# Nanobody substitutions at the surface of a Spartinivicinus 2OG-Fe(II) oxygenase

The binder covers a patch of a 2OG-Fe(II) oxygenase from Spartinivicinus made up of the end of a helix, the loop that follows it and several neighboring strands. Aliphatic and aromatic side chains fill much of this surface, with charged and polar groups among them. The binder is a 122-residue nanobody that reaches the patch mainly through its CDR3 and CDR1 loops. All structures and outcomes here are computed, and none is measured.

Target sequence, possibly one domain of the enzyme: MPFVRNNERVFLNDPELAQQFWHILEQVELPVLNGCTAQCLSRQFRFYKYTPGQRFKMHKDGRLKEDGLESRLSFLIYLNDGYQGGDTLFRGFSVKPEAGKVLMFVHETWHEGEKLTEGTKYVLRTDVMYMSG

Starting nanobody: EVQLQASGGGLVQAGGSLRLSCAASGSNVRVVSAAWYRQSPGKERELVAKSLRGGNYYADSVKGRFTISNDAAKNTVDLQMNSLKPEDTAVYYCNALVASDPGVVILLQNVWGQGTQVTVSS

Predicted structure:
């Protein structure tokens, strides 16, 4: 996918990590979507690494089915900071990465990983799972 | 931008009480959980109290004397400190996990407040 993204990606299946993050998220008021409430985080994680010159062009995230559930929110955690560039860009605003900061949005939201100009950026991604409608 | 402001420190006699307050500011923000730390000169910062689902955590040195509380309506996290001892003298810092909704996204981040000095005299 070099024309859409040229960062590096590793898949990690970690049910315990998903459960640990979910315990924190249970305290957060997550949106009700089409009458369904958030149930859990997917155990499938994507670990992204950006080096200078790398980016993830404007796109929407895909949906995932897992254990009879269907994902509706993307879940990202920035694992580090101190680099230049690499913001997550949305229409009309942007999110500056900070180590430990979590970002969630509905999959249909257009967004972009800004080109990194200095340093190394690490991001961990999973999905928030909802009942299938 | 989310900020935490700590207040309520000061000088107090041993056996006295103080109430520290940590206020979160910003639009569409909510404190999800919070902790108080303290640091004496020459020592590492230590966790004093943490709000947790199912029960709060307290360091052994303060258990029974300090109470952490969260006021969702005011977006504050308070530390009630009773029966203060000279060894409680330190700079106290609050840290909170804050959720914010600046539009089409939800952000969740830990934010530190500036320290507030507590001095307990004999």
């Amino acid at each position: 996918m070099p024309f859409v993204r040229n960062n590096e990606r590793v898949f990690l299946n970690d049910p315990e990590l998903a459960q640990q993050f979910w315990h924190i998220l249970e305290q957060v008021e997550l949106p009700v979507l089409n009458g369904c409430t958030a149930q859990c985080l997917s155990r499938q994680f994507r670990f992204y690494k950006y080096t200078p010159g790398q980016r993830f062009k404007m796109h929407k995230d895909g949906r995932l089915k897992e254990d009879g559930l269907e994902s509706r929110l993307s879940f990202l955690i920035y694992l580090n900071d101190g680099y230049q560039g690499g913001d997550t860009l949305f229409r009309g605003f942007s999110v500056k990465p900070e180590a430990g900061k979590v970002l969630m949005f509905v999959h249909e939201t257009w967004h972009e990983g800004e080109k990194l100009t200095e340093g190394t950026k690490y991001v961990l991604r999973t999905d928030v799972m909802y009942m299938s409608g | 931008e989310v900020q935490l402001q700590a207040s309520g420190g000061g000088l107090v006699q041993a056996g006295g009480s103080l109430r520290l307050s940590c206020a979160a500011s910003g639009s569409n923000v909510r404190v999800v959980s919070a902790a108080w730390y303290r640091q004496s000169p020459g020592k590492e910062r230590e966790l004093v109290a943490k709000s947790l689902r199912g029960g709060n955590y307290y360091a052994d040195s303060v258990k029974g004397r300090f109470t952490i509380s969260n006021d969702a309506a005011k977006n504050t996290v308070d530390l009630q400190m009773n029966s203060l001892k000279p060894e409680d003298t330190a700079v106290y810092y609050c840290n909170a996990l804050v959720a914010s909704d600046p539009g089409v996204v939800i952000l969740l981040q830990n934010v530190w407040g500036q320290g507030t000095q507590v001095t307990v005299s004999s």

Residues are numbered sequentially along each chain, without an antibody numbering scheme. In the starting model, binder residues Val104 to Gln109 of CDR3 lie along the target's strands, while binder Arg30 and Val32 of CDR1 meet the end of the helix. Each mutant is made from the running best, initially the starting design, and compared with it.

## Gln109Glu

Gln109Glu is predicted to be tolerated, with no clear gain or loss. Binder Gln109 in CDR3 hydrogen-bonds to target Glu98 and rests against target Lys101. Glutamate keeps the lysine contact but replaces the hydrogen bond with a close approach of two negative charges. The nearby positive lysine may offset that repulsion, or the hydrogen bond may contribute little. The starting design remains the running best.

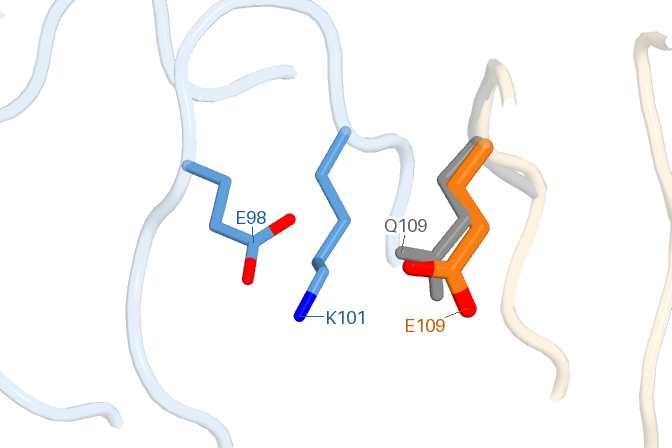
Gln109Glu is shown with target Glu98 and Lys101, with the old side chain in gray, the new one in orange and target residues in blue. These views use one predicted model apiece and draw its polar contacts as dashes; the text counts only contacts that most of the models share.

## Ile106Met

The predicted effect of Ile106Met is neutral. Binder Ile106 in CDR3 forms a backbone-to-backbone hydrogen bond with target Met104 and also lies against that residue. Methionine preserves both interactions, as is reasonable for another nonpolar side chain of similar size. An approach between the like charges of binder Glu1 and target Glu98 disappears, without evident benefit. Isoleucine is retained.

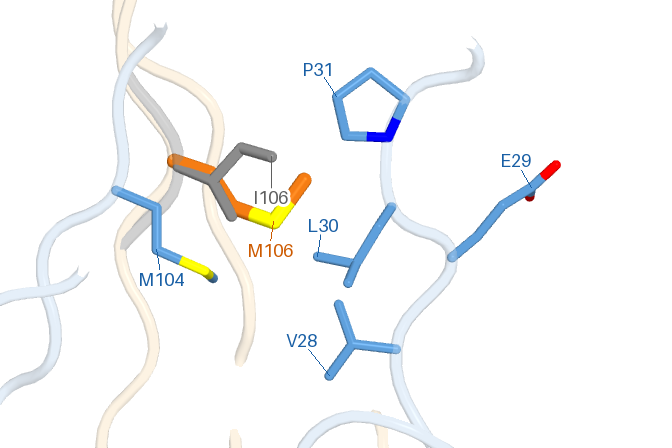
Ile106Met is shown beside target Met104 and the loop from Val28 to Pro31.

## Val32Phe

The calculation neither favors nor disfavors Val32Phe. Binder Val32 in CDR1 contacts target Gln27 and Val28, where the helix gives way to the loop. Phenylalanine meets the same residues, and binder Ser33 gains a hydrogen bond to target Gln27. The site evidently has room for a ring, but the added bulk and new bond bring no net advantage, and the substitution is not kept.

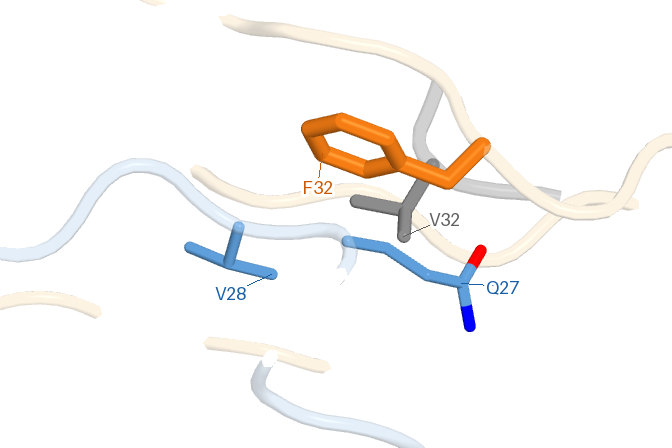
Val32Phe is shown with target Gln27 and Val28.

## Val105Ile

Val105Ile leaves the prediction essentially unchanged. Binder Val105 in CDR3 sits against a hydrophobic cluster formed by target Phe90, Phe93 and Leu103. Isoleucine, similarly branched and one carbon larger, engages the same cluster. Either side chain appears to suit this nonpolar surface, and valine stays.

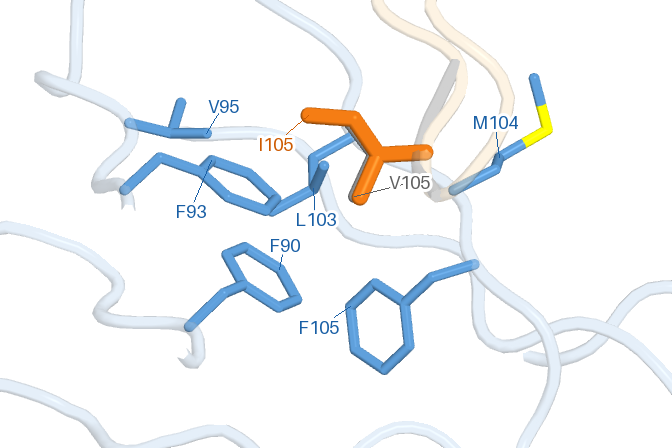
Val105Ile is shown among target residues including Phe90, Phe93 and Leu103.

## Leu108Asp

Leu108Asp is predicted to be severely damaging. Binder Leu108 in CDR3 nestles against target Val28 and Val102, and its backbone hydrogen-bonds to the backbone of Val102. With aspartate, the nanobody can no longer be placed on the target with confidence, so no new contacts can be assigned. A likely cause is the loss of hydrophobic packing, perhaps compounded by the cost of burying a carboxylate between valines. The mutant is discarded.

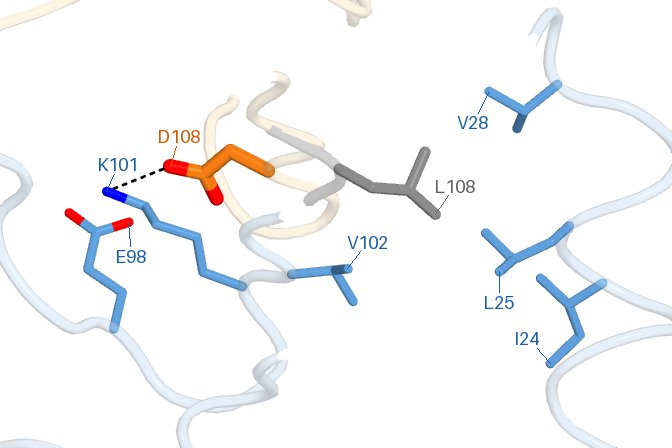
Leu108Asp is shown with target residues including Ile24, Leu25, Val28 and Val102.

## Leu107Glu

For Leu107Glu, the predicted effect is negligible. Binder Leu107 in CDR3 lies across target Val95, Lys101 and Leu103. Glutamate still touches Val95 and Leu103, and it forms a salt bridge with Lys101. This site mixes nonpolar surface with a positive charge, so the ion pair plausibly makes up for the reduced hydrophobicity. The starting design continues as the running best.

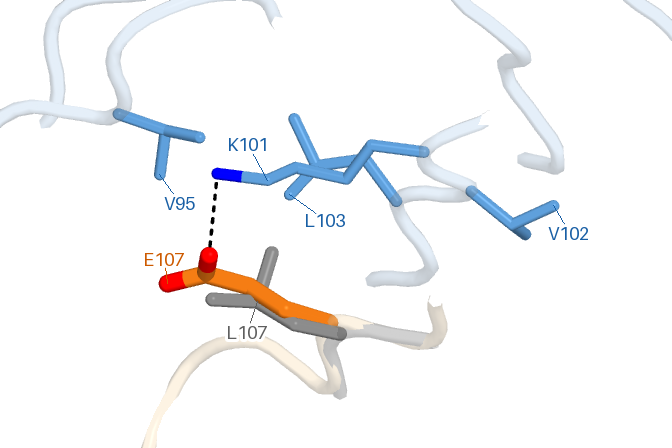
Leu107Glu is shown with target Val95, Lys101, Val102 and Leu103.

## Arg30Asn

Arg30Asn is predicted to be tolerated but brings no gain. Binder Arg30 in CDR1 donates a hydrogen bond to the backbone of target Gln27, whereas the shorter asparagine makes no persistent contact with the target. The bond therefore seems dispensable in this design, perhaps because water competes for polar groups at the rim of the interface. Arginine is left in place.

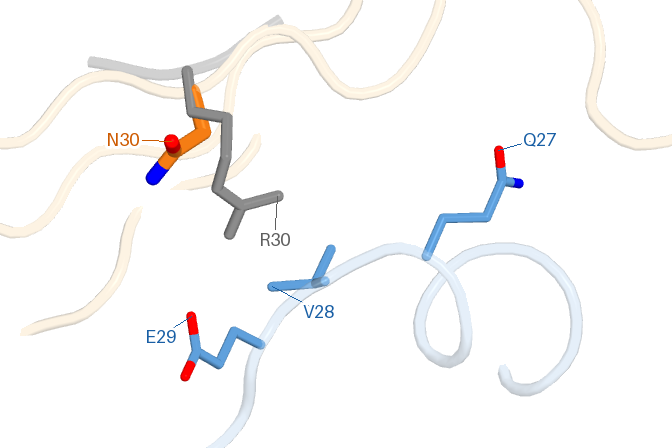
Arg30Asn is shown with target Gln27, Val28 and Glu29.

## Val32Leu

The predicted effect of Val32Leu is positive. Leucine at this CDR1 position touches target Gln27 and Val28, just as valine does, and binder Arg30 gains a salt bridge to target Glu29. Since phenylalanine gives no advantage at the same site, size alone does not account for the result. The shape of leucine may fit the end of the helix better, or may settle CDR1 so that the arginine reaches the glutamate. This mutant becomes the running best.

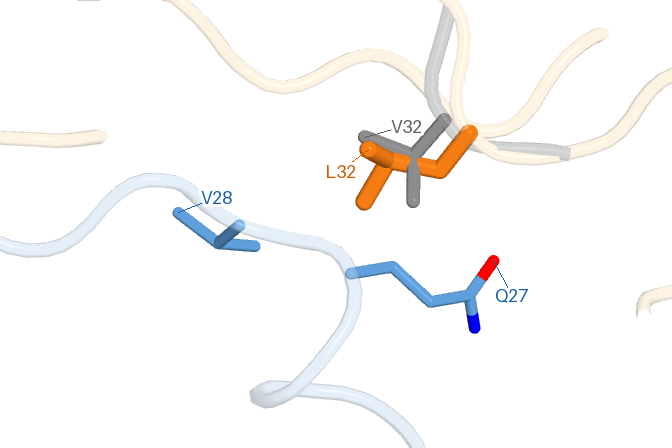
Val32Leu is shown with target Gln27 and Val28.

## Ser33Asp

Ser33Asp, made on the Val32Leu background, has no clear predicted effect. Binder Ser33 in CDR1 has no lasting contact with the target in the running best, and aspartate only grazes target Gln27. The added charge appears too peripheral to matter, and it is not carried forward.

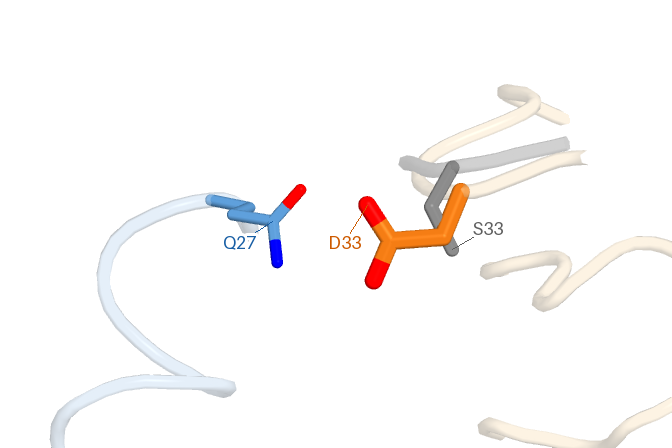
Ser33Asp is shown with target Gln27.

## Leu107Ile

The calculation is indifferent to Leu107Ile. Isoleucine keeps the CDR3 contacts with target Lys101 and Leu103 but loses the one that leucine makes with target Val95. Meanwhile, binder Val105 comes into contact with target Phe105. Moving the branch point closer to the backbone seems to redistribute the packing without improving it. The Val32Leu mutant remains the running best.

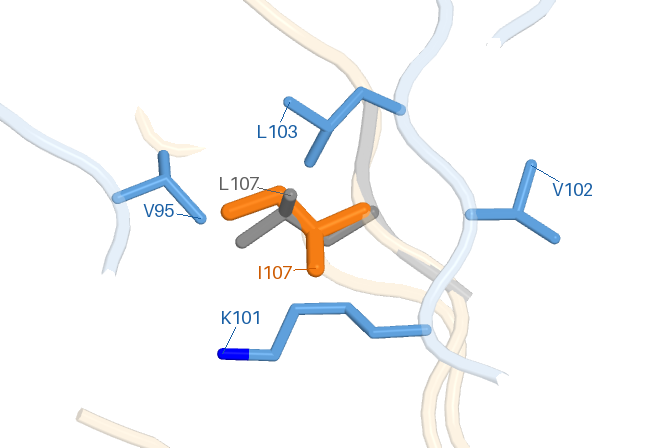
Leu107Ile is shown with target Val95, Lys101, Val102 and Leu103.

## Leu108Gly

Leu108Gly is strongly disfavored by the calculation. Glycine removes the CDR3 side chain that fits against target Val28 and Val102, and modelling yields no reliable arrangement of the complex. Because glycine adds no charge, this result and that of aspartate together suggest that the nonpolar bulk of leucine is itself needed. Greater backbone freedom may also weaken the pairing with target Val102. Leucine is kept.

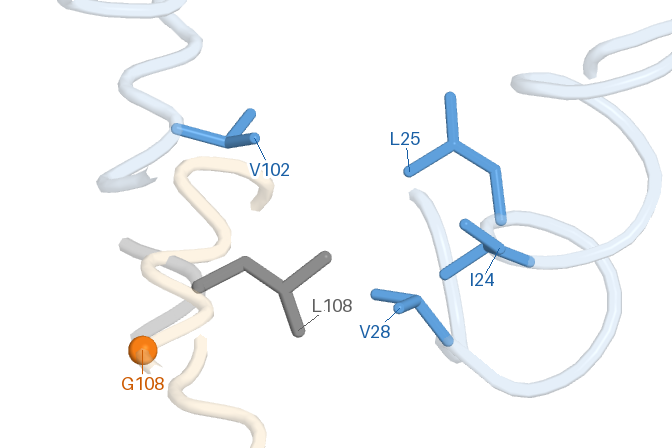
Leu108Gly is laid onto the earlier design's pose and shown with target Ile24, Leu25, Val28 and Val102.

## Ile106Gln

Ile106Gln has a negative predicted effect. Glutamine preserves the backbone hydrogen bond from CDR3 to target Met104 and adds a hydrogen bond to the backbone of target Glu29, but it gives up the packing of isoleucine against Met104. Binder Val105 again picks up target Phe105. Given that methionine is tolerated in the starting design, the likely lesson is that nonpolar contact here is worth more than an added polar bond. The substitution is dropped.

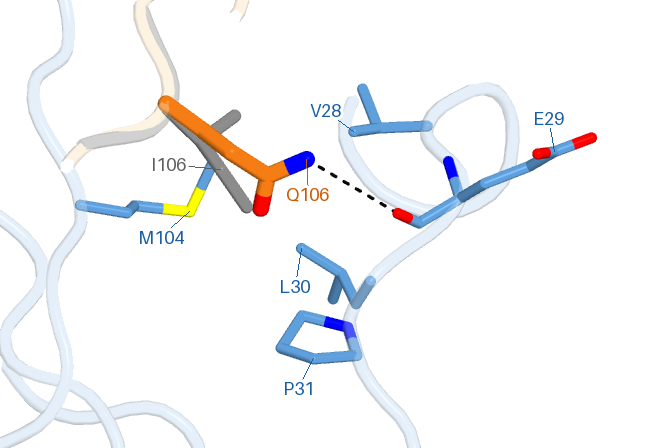
Ile106Gln is shown beside target Met104 and the loop from Val28 to Pro31.

## Leu107Phe

Leu107Phe is predicted to be advantageous. Phenylalanine spans the same target residues as leucine, namely Val95, Lys101 and Leu103, and binder Val105 gains contact with target Phe105. That extra contact also arises with Leu107Ile and Ile106Gln, so it is unlikely to explain the gain alone. The broad ring may cover the valine, the leucine and the aliphatic stem of the lysine more fully than leucine, isoleucine or glutamate can. Val32Leu/Leu107Phe becomes the running best.

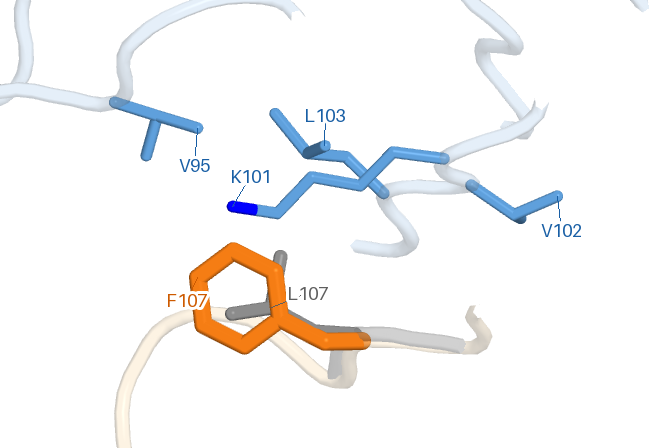
Leu107Phe is shown with target Val95, Lys101, Val102 and Leu103.

## Pro102Leu

The calculation disfavors Pro102Leu. Neither proline nor leucine at this CDR3 position makes a sustained contact with the target. Further along the loop, however, binder Val105 loses its contact with target Phe105, and binder Ile106 loses one it makes with target Pro31 in the running best. The effect is probably indirect, with the rigid proline holding the loop in a shape that presents those side chains. Proline is retained.

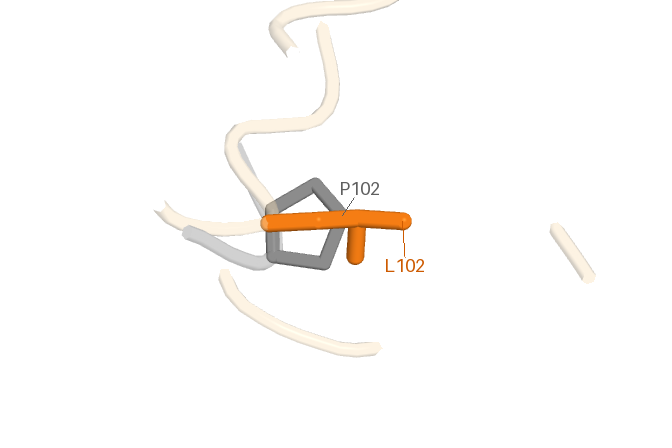
Pro102Leu is shown with no target residue close enough to be drawn.

## Arg53Val

Arg53Val is predicted to make little difference. Binder Arg53 in CDR2 only brushes His23 and Gln27 on the target helix, and the shorter valine has no regular contact there. These glancing interactions seem to contribute little, and the running best is unchanged.

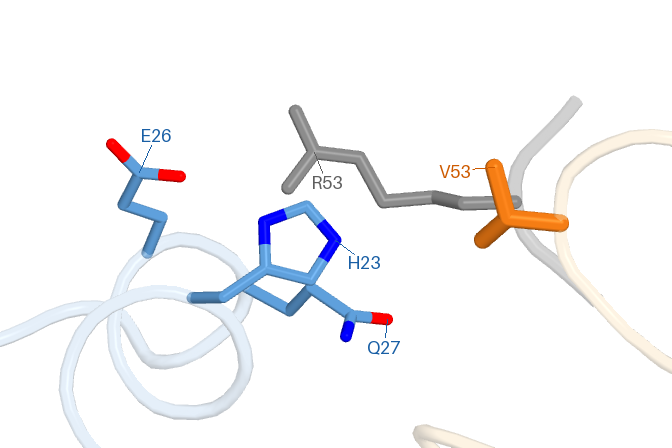
Arg53Val is shown with target His23, Glu26 and Gln27.

## The resulting design

The best design overall is Val32Leu/Leu107Phe, which the calculation favors over the start and models with a confident interface.

Final nanobody: EVQLQASGGGLVQAGGSLRLSCAASGSNVRVLSAAWYRQSPGKERELVAKSLRGGNYYADSVKGRFTISNDAAKNTVDLQMNSLKPEDTAVYYCNALVASDPGVVIFLQNVWGQGTQVTVSS

In this model, binder Leu32 rests against target Gln27, and binder Ala99 against target Val28. Binder Arg30 hydrogen-bonds to the backbone of target Gln27, while its salt bridge to target Glu29 is no longer evident. The CDR3 backbone still pairs with target Val102 and Met104.

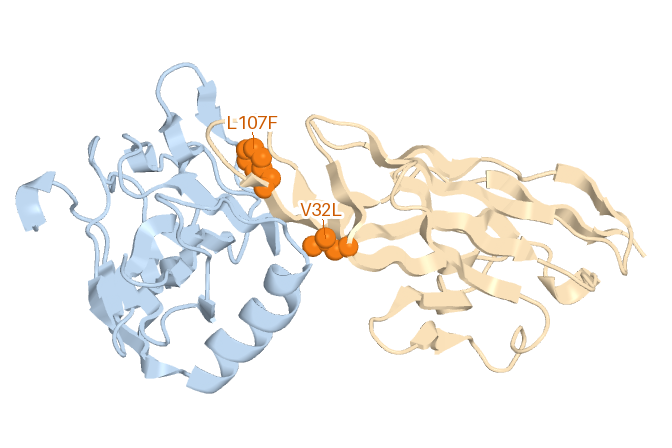
The final complex is shown with the target in pale blue, the binder in pale orange and the side chains that differ from the start as orange spheres.

## What the target wants from a binder

The predictions favor a largely hydrophobic CDR3 segment, spanning binder positions 104 to 108, that pairs with the target's backbone and covers its nonpolar side chains. The most sensitive position tested is binder 108, where leucine sits against target Val102. Binder 105 accepts valine or isoleucine against target Phe90, Phe93 and Leu103, and binder 106 accepts isoleucine or methionine against target Met104. Phenylalanine is the favored residue at binder 107, over target Val95, Lys101 and Leu103, although glutamate is tolerated in place of leucine. In CDR1, leucine at binder 32 is favored beside target Gln27.

The substitutions tried at binder 30, 33, 53 and 109 change little, which suggests latitude at the polar rim. The predictions argue against aspartate or glycine at binder 108, against trading nonpolar contact for a polar bond at binder 106, and against replacing binder Pro102 with leucine, since that proline appears to support the interface without being part of it.